# Varying a minibinder against a DUF4878 protein

The target was a DUF4878 domain-containing protein from Micromonosporaceae, possibly one domain of it.

Target sequence: MERSGPVYPTGAADQGSPSPAGEQPGRDDHDHEQPSADPPPPAQAAPVAAAFAAAWARPDLPPLAWWQGVAVRCDEGFAQALRTVDPSRVPATRVTGRPVEKQAPKDGAAVYEVATDAGGLTVTLAAVNGRWLVTGNDFTRSVSP

Starting minibinder: LNIFILAALAAALNPEFARANFYVMREYRRERRRTKSRKSRRRLRKLYERRIRRLYKYFFKQQ

Modelled complex:
């Protein structure tokens, strides 16, 4: 279930890009330079962490459906990282608690822990364009084998 | 200690990391272009260094 990308990404988007010098006006016509509403309300961070954990703890889903559910809550880079996850190896099948602040929202970053039936999921968020998006996770099993 | 250089080296070793790193760096370049003050640019760099460091840990330390 590993998808192999034939495009090697080391600068592939840059090397394959049409504008190496940045002098092409075409790159500007898609760039909407709007004022950024960078500080989203801190209270909006916890619900995003909860929604991510609920989507993440779905080992019953096929890979594309699982990925679509988690990716909408993530920044683009972490969404790409999650494409390597085999959902059948996710150890948790349900969320069992509300998000607990591990690091209060500050400087565009927040960290929550969400309890699950198999351990704690740490969810890391960043403020991106006025929204809290997930930028990382870490799972700690609560059961000792 | 320069996480952007470390990320570039790591991208040569892991194509999935390279792809994810590309998207984070693309977003960084876009944000940097529309960020005008030196103070805001420095803060932006620190945020993206943290995001890249976390991405690196996800691929190479989170197992």
């Amino acid at each position: 279930m590993e998808r192999s990308g034939p495009v090697y990404p080391t600068g592939a988007a840059d090397q394959g890009s049409p504008s190496p010098a940045g002098e092409q006006p075409g790159r500007d016509d898609h760039d909407h330079e709007q004022p950024s509403a960078d500080p989203p309300p801190p209270a909006q961070a916890a619900p995003v962490a909860a929604a991510f954990a609920a989507a993440w703890a779905r080992p019953d889903l096929p890979p594309l459906a699982w990925w679509q559910g988690v990716a909408v809550r993530c920044d683009e880079g972490f969404a790409q990282a999650l494409r390597t996850v085999d959902p059948s190896r996710v150890p948790a099948t349900r969320v069992t608690g509300r998000p607990v602040e591990k690091q209060a929202p500050k400087d565009g970053a927040a960290v929550y822990e969400v309890a699950t039936d198999a351990g704690g999921l740490t969810v890391t968020l960043a403020a991106v364009n006025g929204r809290w998006l997930v930028t990382g996770n870490d799972f700690t099993r609560s059961v000792s084998p | 200690l320069n996480i952007f250089i470390l990320a570039a080296l790591a991208a040569a070793l892991n194509p999935e990391f390279a792809r994810a790193n590309f998207y984070v760096m693309r977003e960084y370049r876009r944000e940097r272009r529309r960020t005008k003050s030196r103070k805001s640019r420095r803060r932006l760099r620190k945020l993206y260094e943290r995001r890249i460091r976390r991405l690196y840990k996800y691929f190479f330390k989170q197992q």

All structures and outcomes here were computed: predictions, not assays, decided every comparison.

## Mutant 1: p.Arg54Asn

Once p.Arg54Asn was made, the predicted interaction stayed about as strong as in the reference (the best design so far, here the starting one). In the binder's third helix, Arg54 had rested against target Thr124, whereas the shorter asparagine only grazed Thr124 and Thr135. The binder shifted, and its Arg51 met target Ala126, perhaps offsetting the loss. The change was not kept.

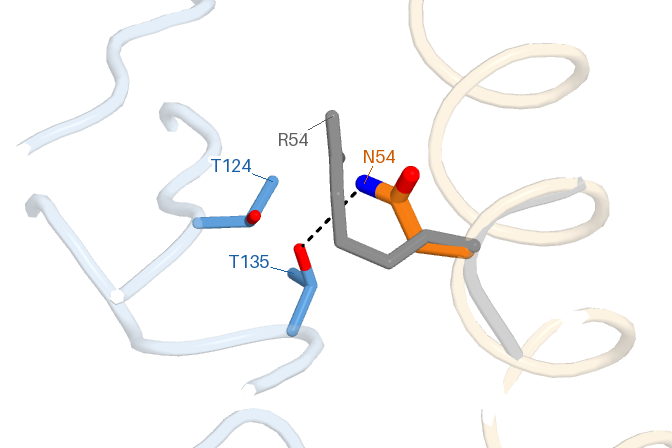
p.Arg54Asn by target Thr124 and Thr135, old binder overlaid on the new pose, with the old side chain gray, the new one orange and target residues blue. Each close-up shows one of several predicted models, with close polar atoms joined by dashes; only those that persist from model to model count as bonds in the text.

## Mutant 2: p.Arg19Lys + p.Leu47Asn

p.Arg19Lys + p.Leu47Asn yielded a binder predicted to grip the target more firmly than the reference. In the second helix, position 19 stayed positive but traded target Pro9 for Gln80 as the binder repositioned. Asn47, in the third helix, merely brushed target Asp107, as leucine had. Neither change could be credited alone, and both entered the reference.

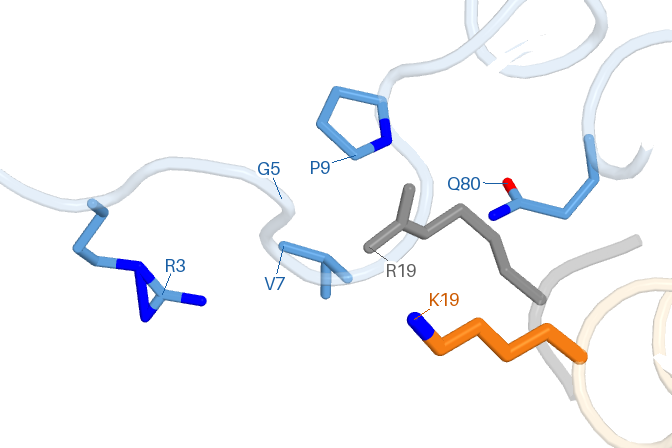
p.Arg19Lys with target Pro9 and Gln80.

## Mutant 3: p.Ala20His + p.Leu44Thr

The sequence containing p.Ala20His + p.Leu44Thr was predicted to bind far more loosely, and could not be placed reliably on the target. Binder Ala20 had nestled against target Gly77 and Gln80, while Leu44 had made no lasting contact. Glycine lets a neighbouring helix approach closely, so a histidine ring may not have fitted, although the pairing left the cause open. Both changes were dropped.

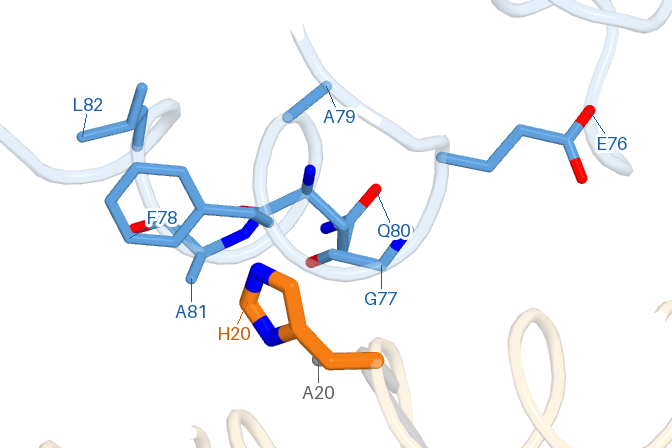
p.Ala20His overlaid on the earlier pose, by target Gly77, Gln80 and Ala81.

## Mutant 4: p.Leu55His

With p.Leu55His, the modelled interaction was severely undermined, and no dependable arrangement emerged. Leu55, in the binder's third helix, had only skimmed target Gly77, so its contacts did not explain so large an effect. Histidine may have been too polar there, or may have unsettled the binder's own fold. Leucine stayed.

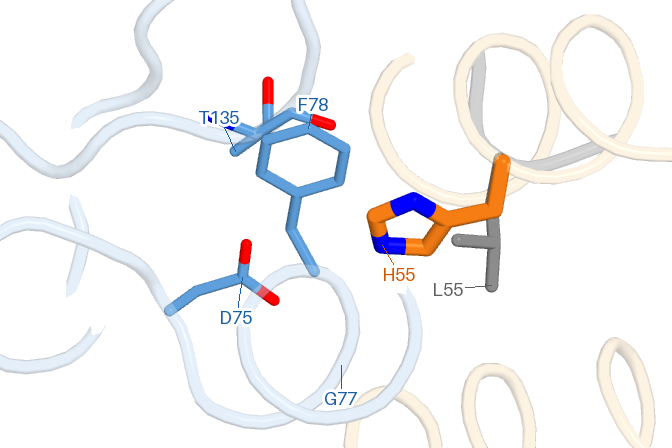
p.Leu55His overlaid on the earlier pose, near target Asp75, Gly77 and Phe78.

## Mutant 5: p.Tyr23Arg + p.Leu44Gln

p.Tyr23Arg + p.Leu44Gln gave a much weaker predicted grip than the reference, with the binder's position left uncertain. Binder Tyr23 had lain against target Glu76 and Gln80, whereas Leu44 had no regular partner. Arginine might seem a natural match for glutamate, but an uncharged packing surface may have mattered more. The effects could not be separated, and neither change was kept.

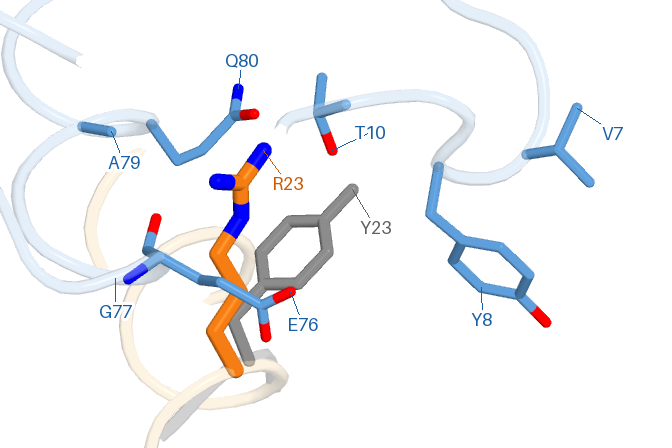
p.Tyr23Arg overlaid on the earlier pose, by target Glu76, Gly77 and Gln80.

## Mutant 6: p.Glu31Leu + p.Thr35Gln

The sequence carrying p.Glu31Leu + p.Thr35Gln bound more loosely in the prediction, and its placement was unreliable. Glu31, in the binder's second helix, had just reached target Asn129, and the loop residue Thr35 had no consistent contact. Such marginal contacts offered little explanation, and the reference stood.

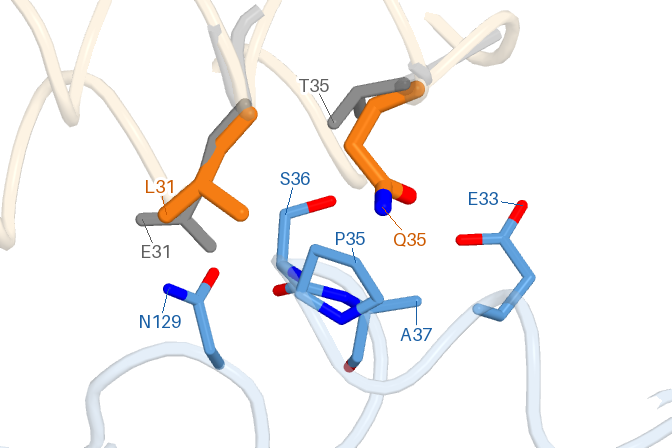
p.Glu31Leu + p.Thr35Gln overlaid on the earlier pose, near target Glu33, Ser36 and Asn129.

## Mutant 7: p.Arg54Asn

Once p.Arg54Asn was made in the current reference, the predicted interaction was strengthened, and the change was kept. As in mutant 1, binder position 54 exchanged packing against target Thr124 for glancing contact with Thr124 and Thr135, and the binder moved. The difference was the background, which now held Lys19 and Asn47. A shorter side chain may have let this version settle better against the target's strands.

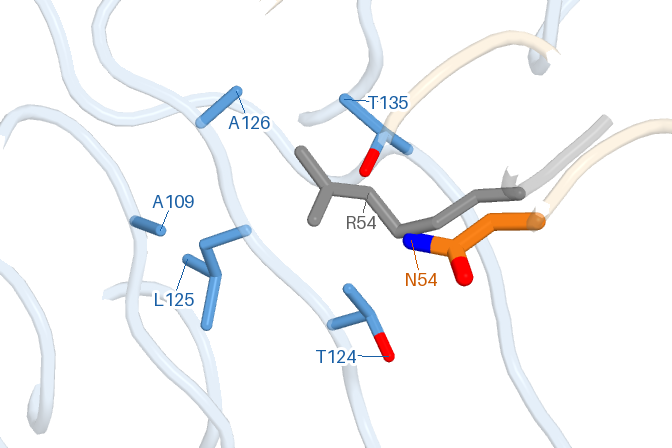
p.Arg54Asn with target Thr124, Ala126 and Thr135.

## Mutant 8: p.Glu31Gln + p.Gln62Asn

p.Glu31Gln + p.Gln62Asn produced a binder expected to hold the target less firmly than the reference. Binder Gln31 hydrogen-bonded to target Asn129, where glutamate had only brushed Ser36 and Asn129. Near the binder's C-terminus, previously unengaged position 62 now grazed target Asn137 and Asp138. The binder also shifted. These apparent gains did not explain the decline, and the pair was discarded.

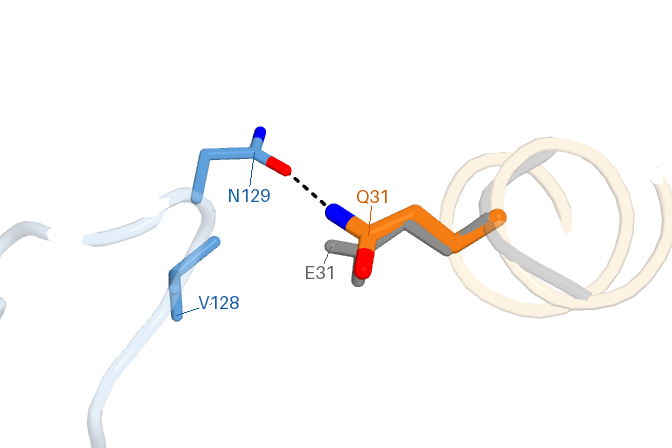
p.Glu31Gln by target Val128 and Asn129, with the old binder overlaid on the new pose.

## Mutant 9: p.Ala20Ser + p.Gln62Lys

The sequence containing p.Ala20Ser + p.Gln62Lys was computed to bind far more loosely, with no trustworthy docking position. Binder Ala20 had sat against target Gly77, while Gln62 had lacked a stable partner. Serine adds only a hydroxyl, but that can be costly in a snug spot, and it favors helices less than alanine does. Lys62 may also have contributed. Both were dropped.

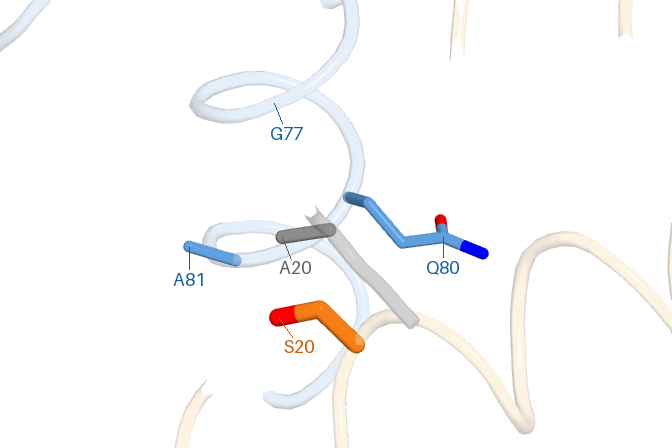
p.Ala20Ser with target Gly77, Gln80 and Ala81.

## Mutant 10: p.Arg51Asn

After p.Arg51Asn, the predicted interaction was greatly weakened, and the complex became ill-defined. Arg51, in the binder's third helix, had formed a salt bridge with target Asp75 while lying against Ala126 and Thr135. Short, neutral asparagine could supply neither the charge nor the reach, which suggested that this arginine was an anchor. It was retained.

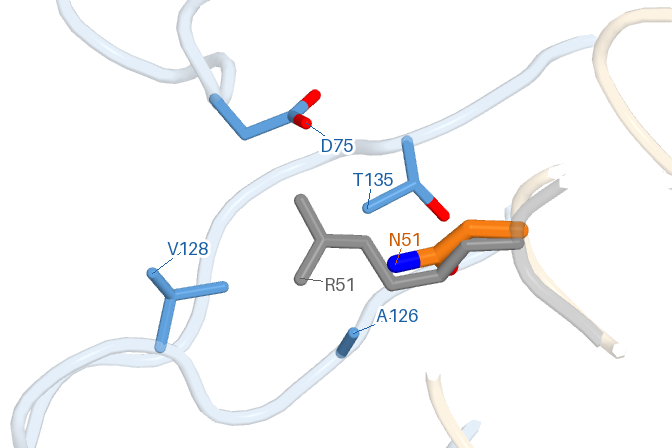
p.Arg51Asn overlaid on the earlier pose, by target Asp75, Ala126, Val128 and Thr135.

## Mutant 11: p.Ala20Lys

p.Ala20Lys yielded a binder whose predicted grip was far weaker than the reference's, and whose location was uncertain. This time the loss of binder Ala20, facing target Gly77, stood alone. Together with the histidine and serine mutants, it suggested that this close approach between helices suited a small, nonpolar side chain. Alanine remained.

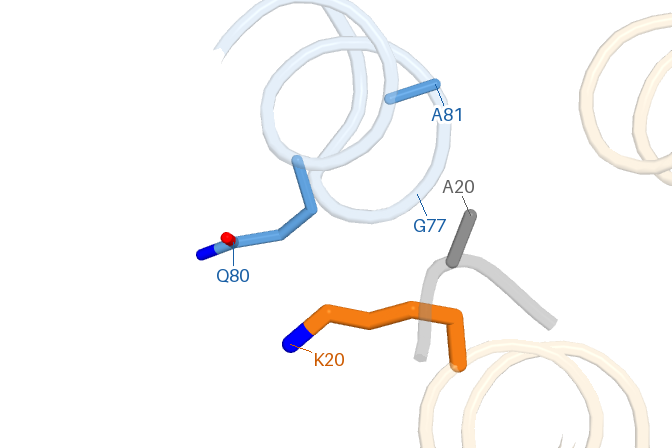
p.Ala20Lys with target Gly77, Gln80 and Ala81.

## Mutant 12: p.Arg32Leu + p.Tyr58Phe

The sequence containing p.Arg32Leu + p.Tyr58Phe was predicted to bind far more tightly. Binder Phe58 kept tyrosine's contacts with target Phe78 and Ala81 and added Leu82, while the binder shifted and its Arg50 drew back from target Ala109. Removing the hydroxyl plausibly suited this hydrophobic patch. Position 32 had no sustained target contact before or after, but an indirect contribution was possible. Both changes joined the reference.

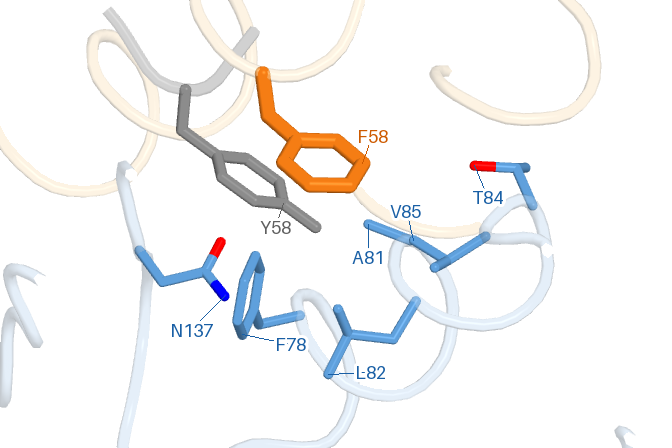
p.Tyr58Phe with target Phe78, Ala81 and Leu82.

## Mutant 13: p.Arg51Lys

Once p.Arg51Lys was made, the computed interaction was badly undermined, leaving no credible binding position. Binder Arg51 had paired with target Asp75 and leaned on Thr135. Lysine kept the positive charge, so charge alone was evidently insufficient. Its loss and asparagine's both pointed to arginine's reach and its flat guanidinium group, which can donate paired hydrogen bonds to a carboxylate. Arginine stayed.

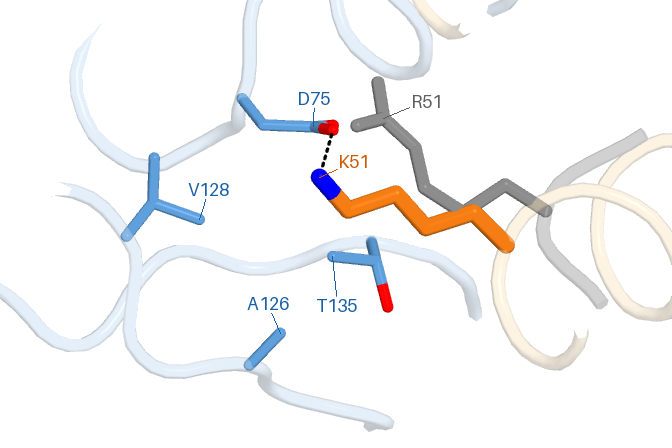
p.Arg51Lys with target Asp75, Ala126, Val128 and Thr135.

## Mutant 14: p.Arg50Phe

p.Arg50Phe gave a firmer predicted grip than the reference and was carried forward. Binder Arg50 had hardly reached target Asp107 and Ala109, but phenylalanine settled against Ala109, Thr124 and Ala126. These small strand residues probably offered a good platform for a flat ring.

As the binder shifted, its Asn47 hydrogen-bonded to the backbone of target Ala127, its Arg51 reached target Val128, and its Leu55 met target Phe78. Binder Glu27 gave up contacts with target Val128 and Asn129. A single change had thus reorganized much of the interface.

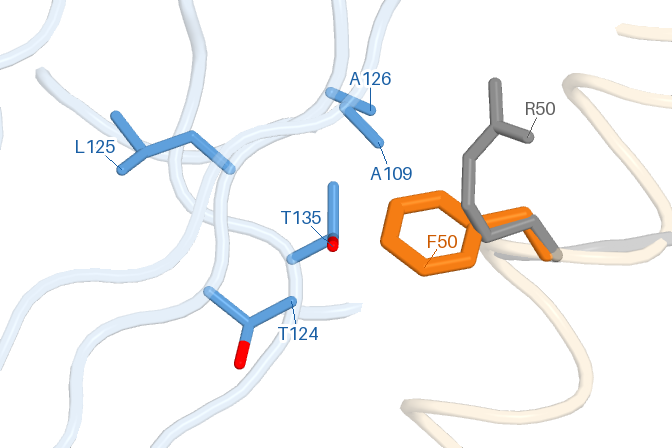
p.Arg50Phe by target Ala109, Thr124 and Ala126, with the old binder overlaid on the new pose.

## Mutant 15: p.Tyr23Val + p.Lys61Glu

The sequence bearing p.Tyr23Val + p.Lys61Glu bound more tightly in the prediction. Binder Val23 preserved the contacts with target Glu76 and Gln80 and added Gly77, while binder Arg34 came against target His32. Compact, uncharged valine may have fitted the target helix better than tyrosine or arginine. Loop position 61 remained unengaged, though its charge reversal could have mattered. Both changes were adopted.

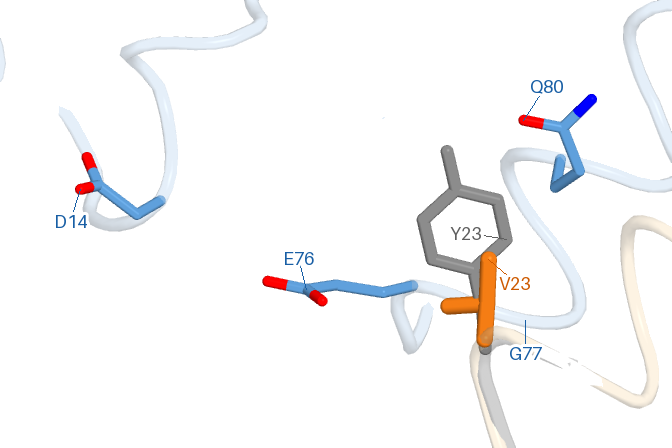
p.Tyr23Val with target Glu76, Gly77 and Gln80.

## Mutant 16: p.Lys19Gln + p.Leu55Ser

With p.Lys19Gln + p.Leu55Ser, the predicted interaction was weakened. Binder Gln19 still lay against target Gln80, but Ser55 lost leucine's contact with target Phe78 and only skimmed Thr135. The binder moved, and its Arg34 left target His32. Lost hydrophobic packing was a plausible cause, though the lost charge at 19 was not tested separately. Neither change was kept.

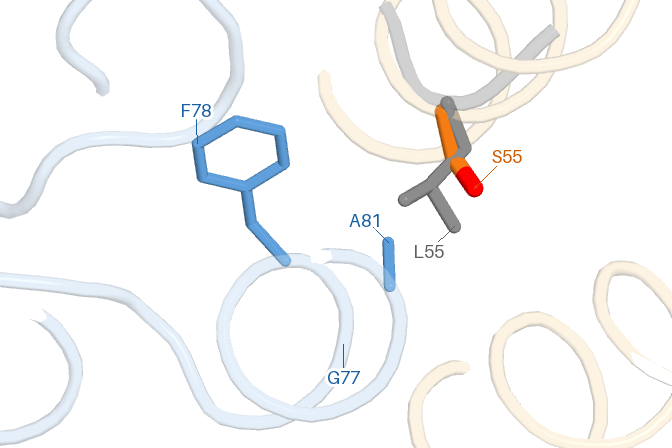
p.Leu55Ser with target Gly77, Phe78 and Ala81.

## Mutant 17: p.Val24Tyr + p.Glu31Ser

p.Val24Tyr + p.Glu31Ser yielded a binder predicted to grip about as firmly as the reference. Binder Val24 had only grazed target Gly77. Tyrosine pressed against Asp75 and Gly77, hydrogen-bonding to Asp75, Thr135 and the Phe78 backbone. Binder Ser31 lost glutamate's faint contacts with target Gln34 and Asn129.

In the shifted complex, binder Arg51, Leu55 and Arg34 lost their packing against target Asp75, Phe78 and His32, respectively. Gains and losses seemingly cancelled, and the reference stood.

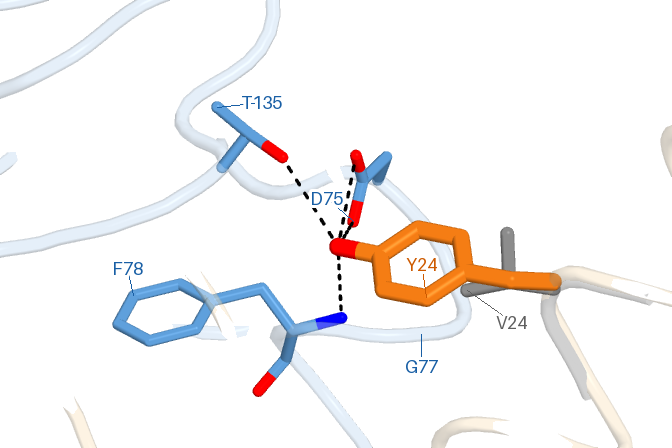
p.Val24Tyr with target Asp75, Gly77, Phe78 and Thr135.

## Mutant 18: p.Phe50Arg + p.Phe58Met

The sequence containing p.Phe50Arg + p.Phe58Met was expected to bind far more loosely. Binder Met58 still touched target Phe78, Ala81 and Leu82, but Arg50 abandoned the strand platform, only brushing Ala109. As the binder moved, its Asn47 lost the bond to target Ala127, and its Glu27 approached the like-charged target Asp75. Undoing mutant 14 probably explained part of the drop, and flexible methionine may have added to it. Both phenylalanines stayed.

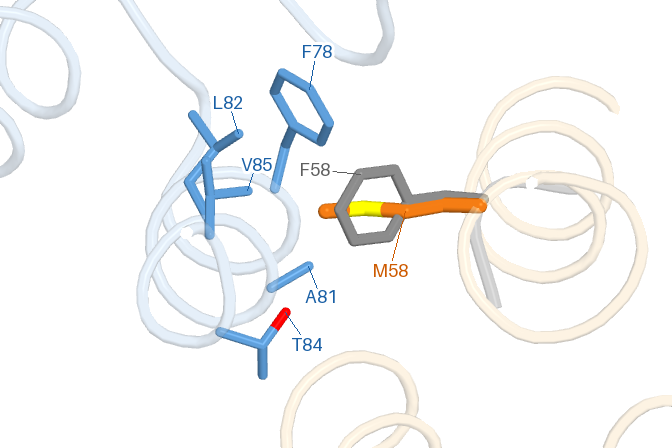
p.Phe58Met by target Phe78, Ala81 and Leu82, with the old binder overlaid on the new pose.

## Mutant 19: p.Thr35His + p.Leu55Tyr

Once p.Thr35His + p.Leu55Tyr was made, the predicted interaction was roughly preserved. Binder Tyr55 maintained contact with target Phe78, extended to Gly77 and hydrogen-bonded to Asp75, while position 35 stayed unengaged. The binder shifted: its Ala20 traded target Ala81 for Gly77, and its Val23 and Arg34 left target Gly77 and His32. Tyrosine perhaps supplied hydrophobic bulk that histidine and serine had lacked, but without a net gain the pair was not adopted.

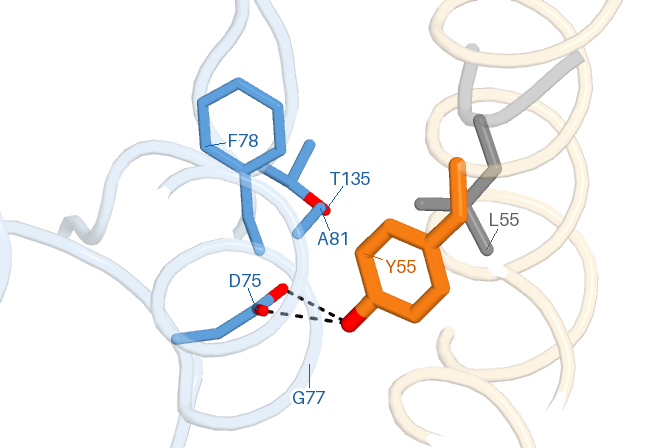
p.Leu55Tyr with target Asp75, Gly77 and Phe78.

## The best design

Mutant 15 was the overall best, with a confidently modelled interface and far stronger predicted binding than the start. It carried p.Arg19Lys + p.Tyr23Val + p.Arg32Leu + p.Leu47Asn + p.Arg50Phe + p.Arg54Asn + p.Tyr58Phe + p.Lys61Glu.

Final sequence: LNIFILAALAAALNPEFAKANFVVMREYRRELRRTKSRKSRRRLRKNYEFRIRNLYKFFFEQQ

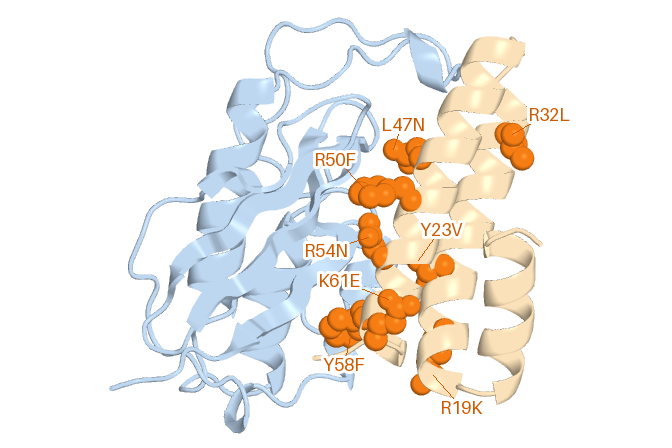
The whole final complex, with the target pale blue, the binder pale orange and side chains differing from the start as orange spheres.

## What the target wanted

The predictions favored hydrophobic packing around one precise salt bridge, between binder Arg51 and target Asp75. On the same binder helix, they favored phenylalanine at 50 over target Ala109, Thr124 and Ala126, and phenylalanine at 58 against target Phe78, Ala81 and Leu82. Position 55 suited leucine or tyrosine beside target Phe78. Asparagine served at 47, bonding to the target backbone, and at 54, where its benefit depended on the background.

On the binder's second helix, the predictions favored alanine at 20 and a compact, uncharged residue at 23, facing the target helix around Gly77 and Gln80, with Lys19 alongside. Binder Glu16 and Phe59 also touched this target helix but were never varied.

The predictions argued against replacing Arg51 even with lysine, putting larger or polar residues at 20, or using histidine at 55. Serine at 55 and arginine at 23 were also suspect, though tested only in pairs. Extra hydrogen bonds brought no predicted gain when established packing was lost along the way.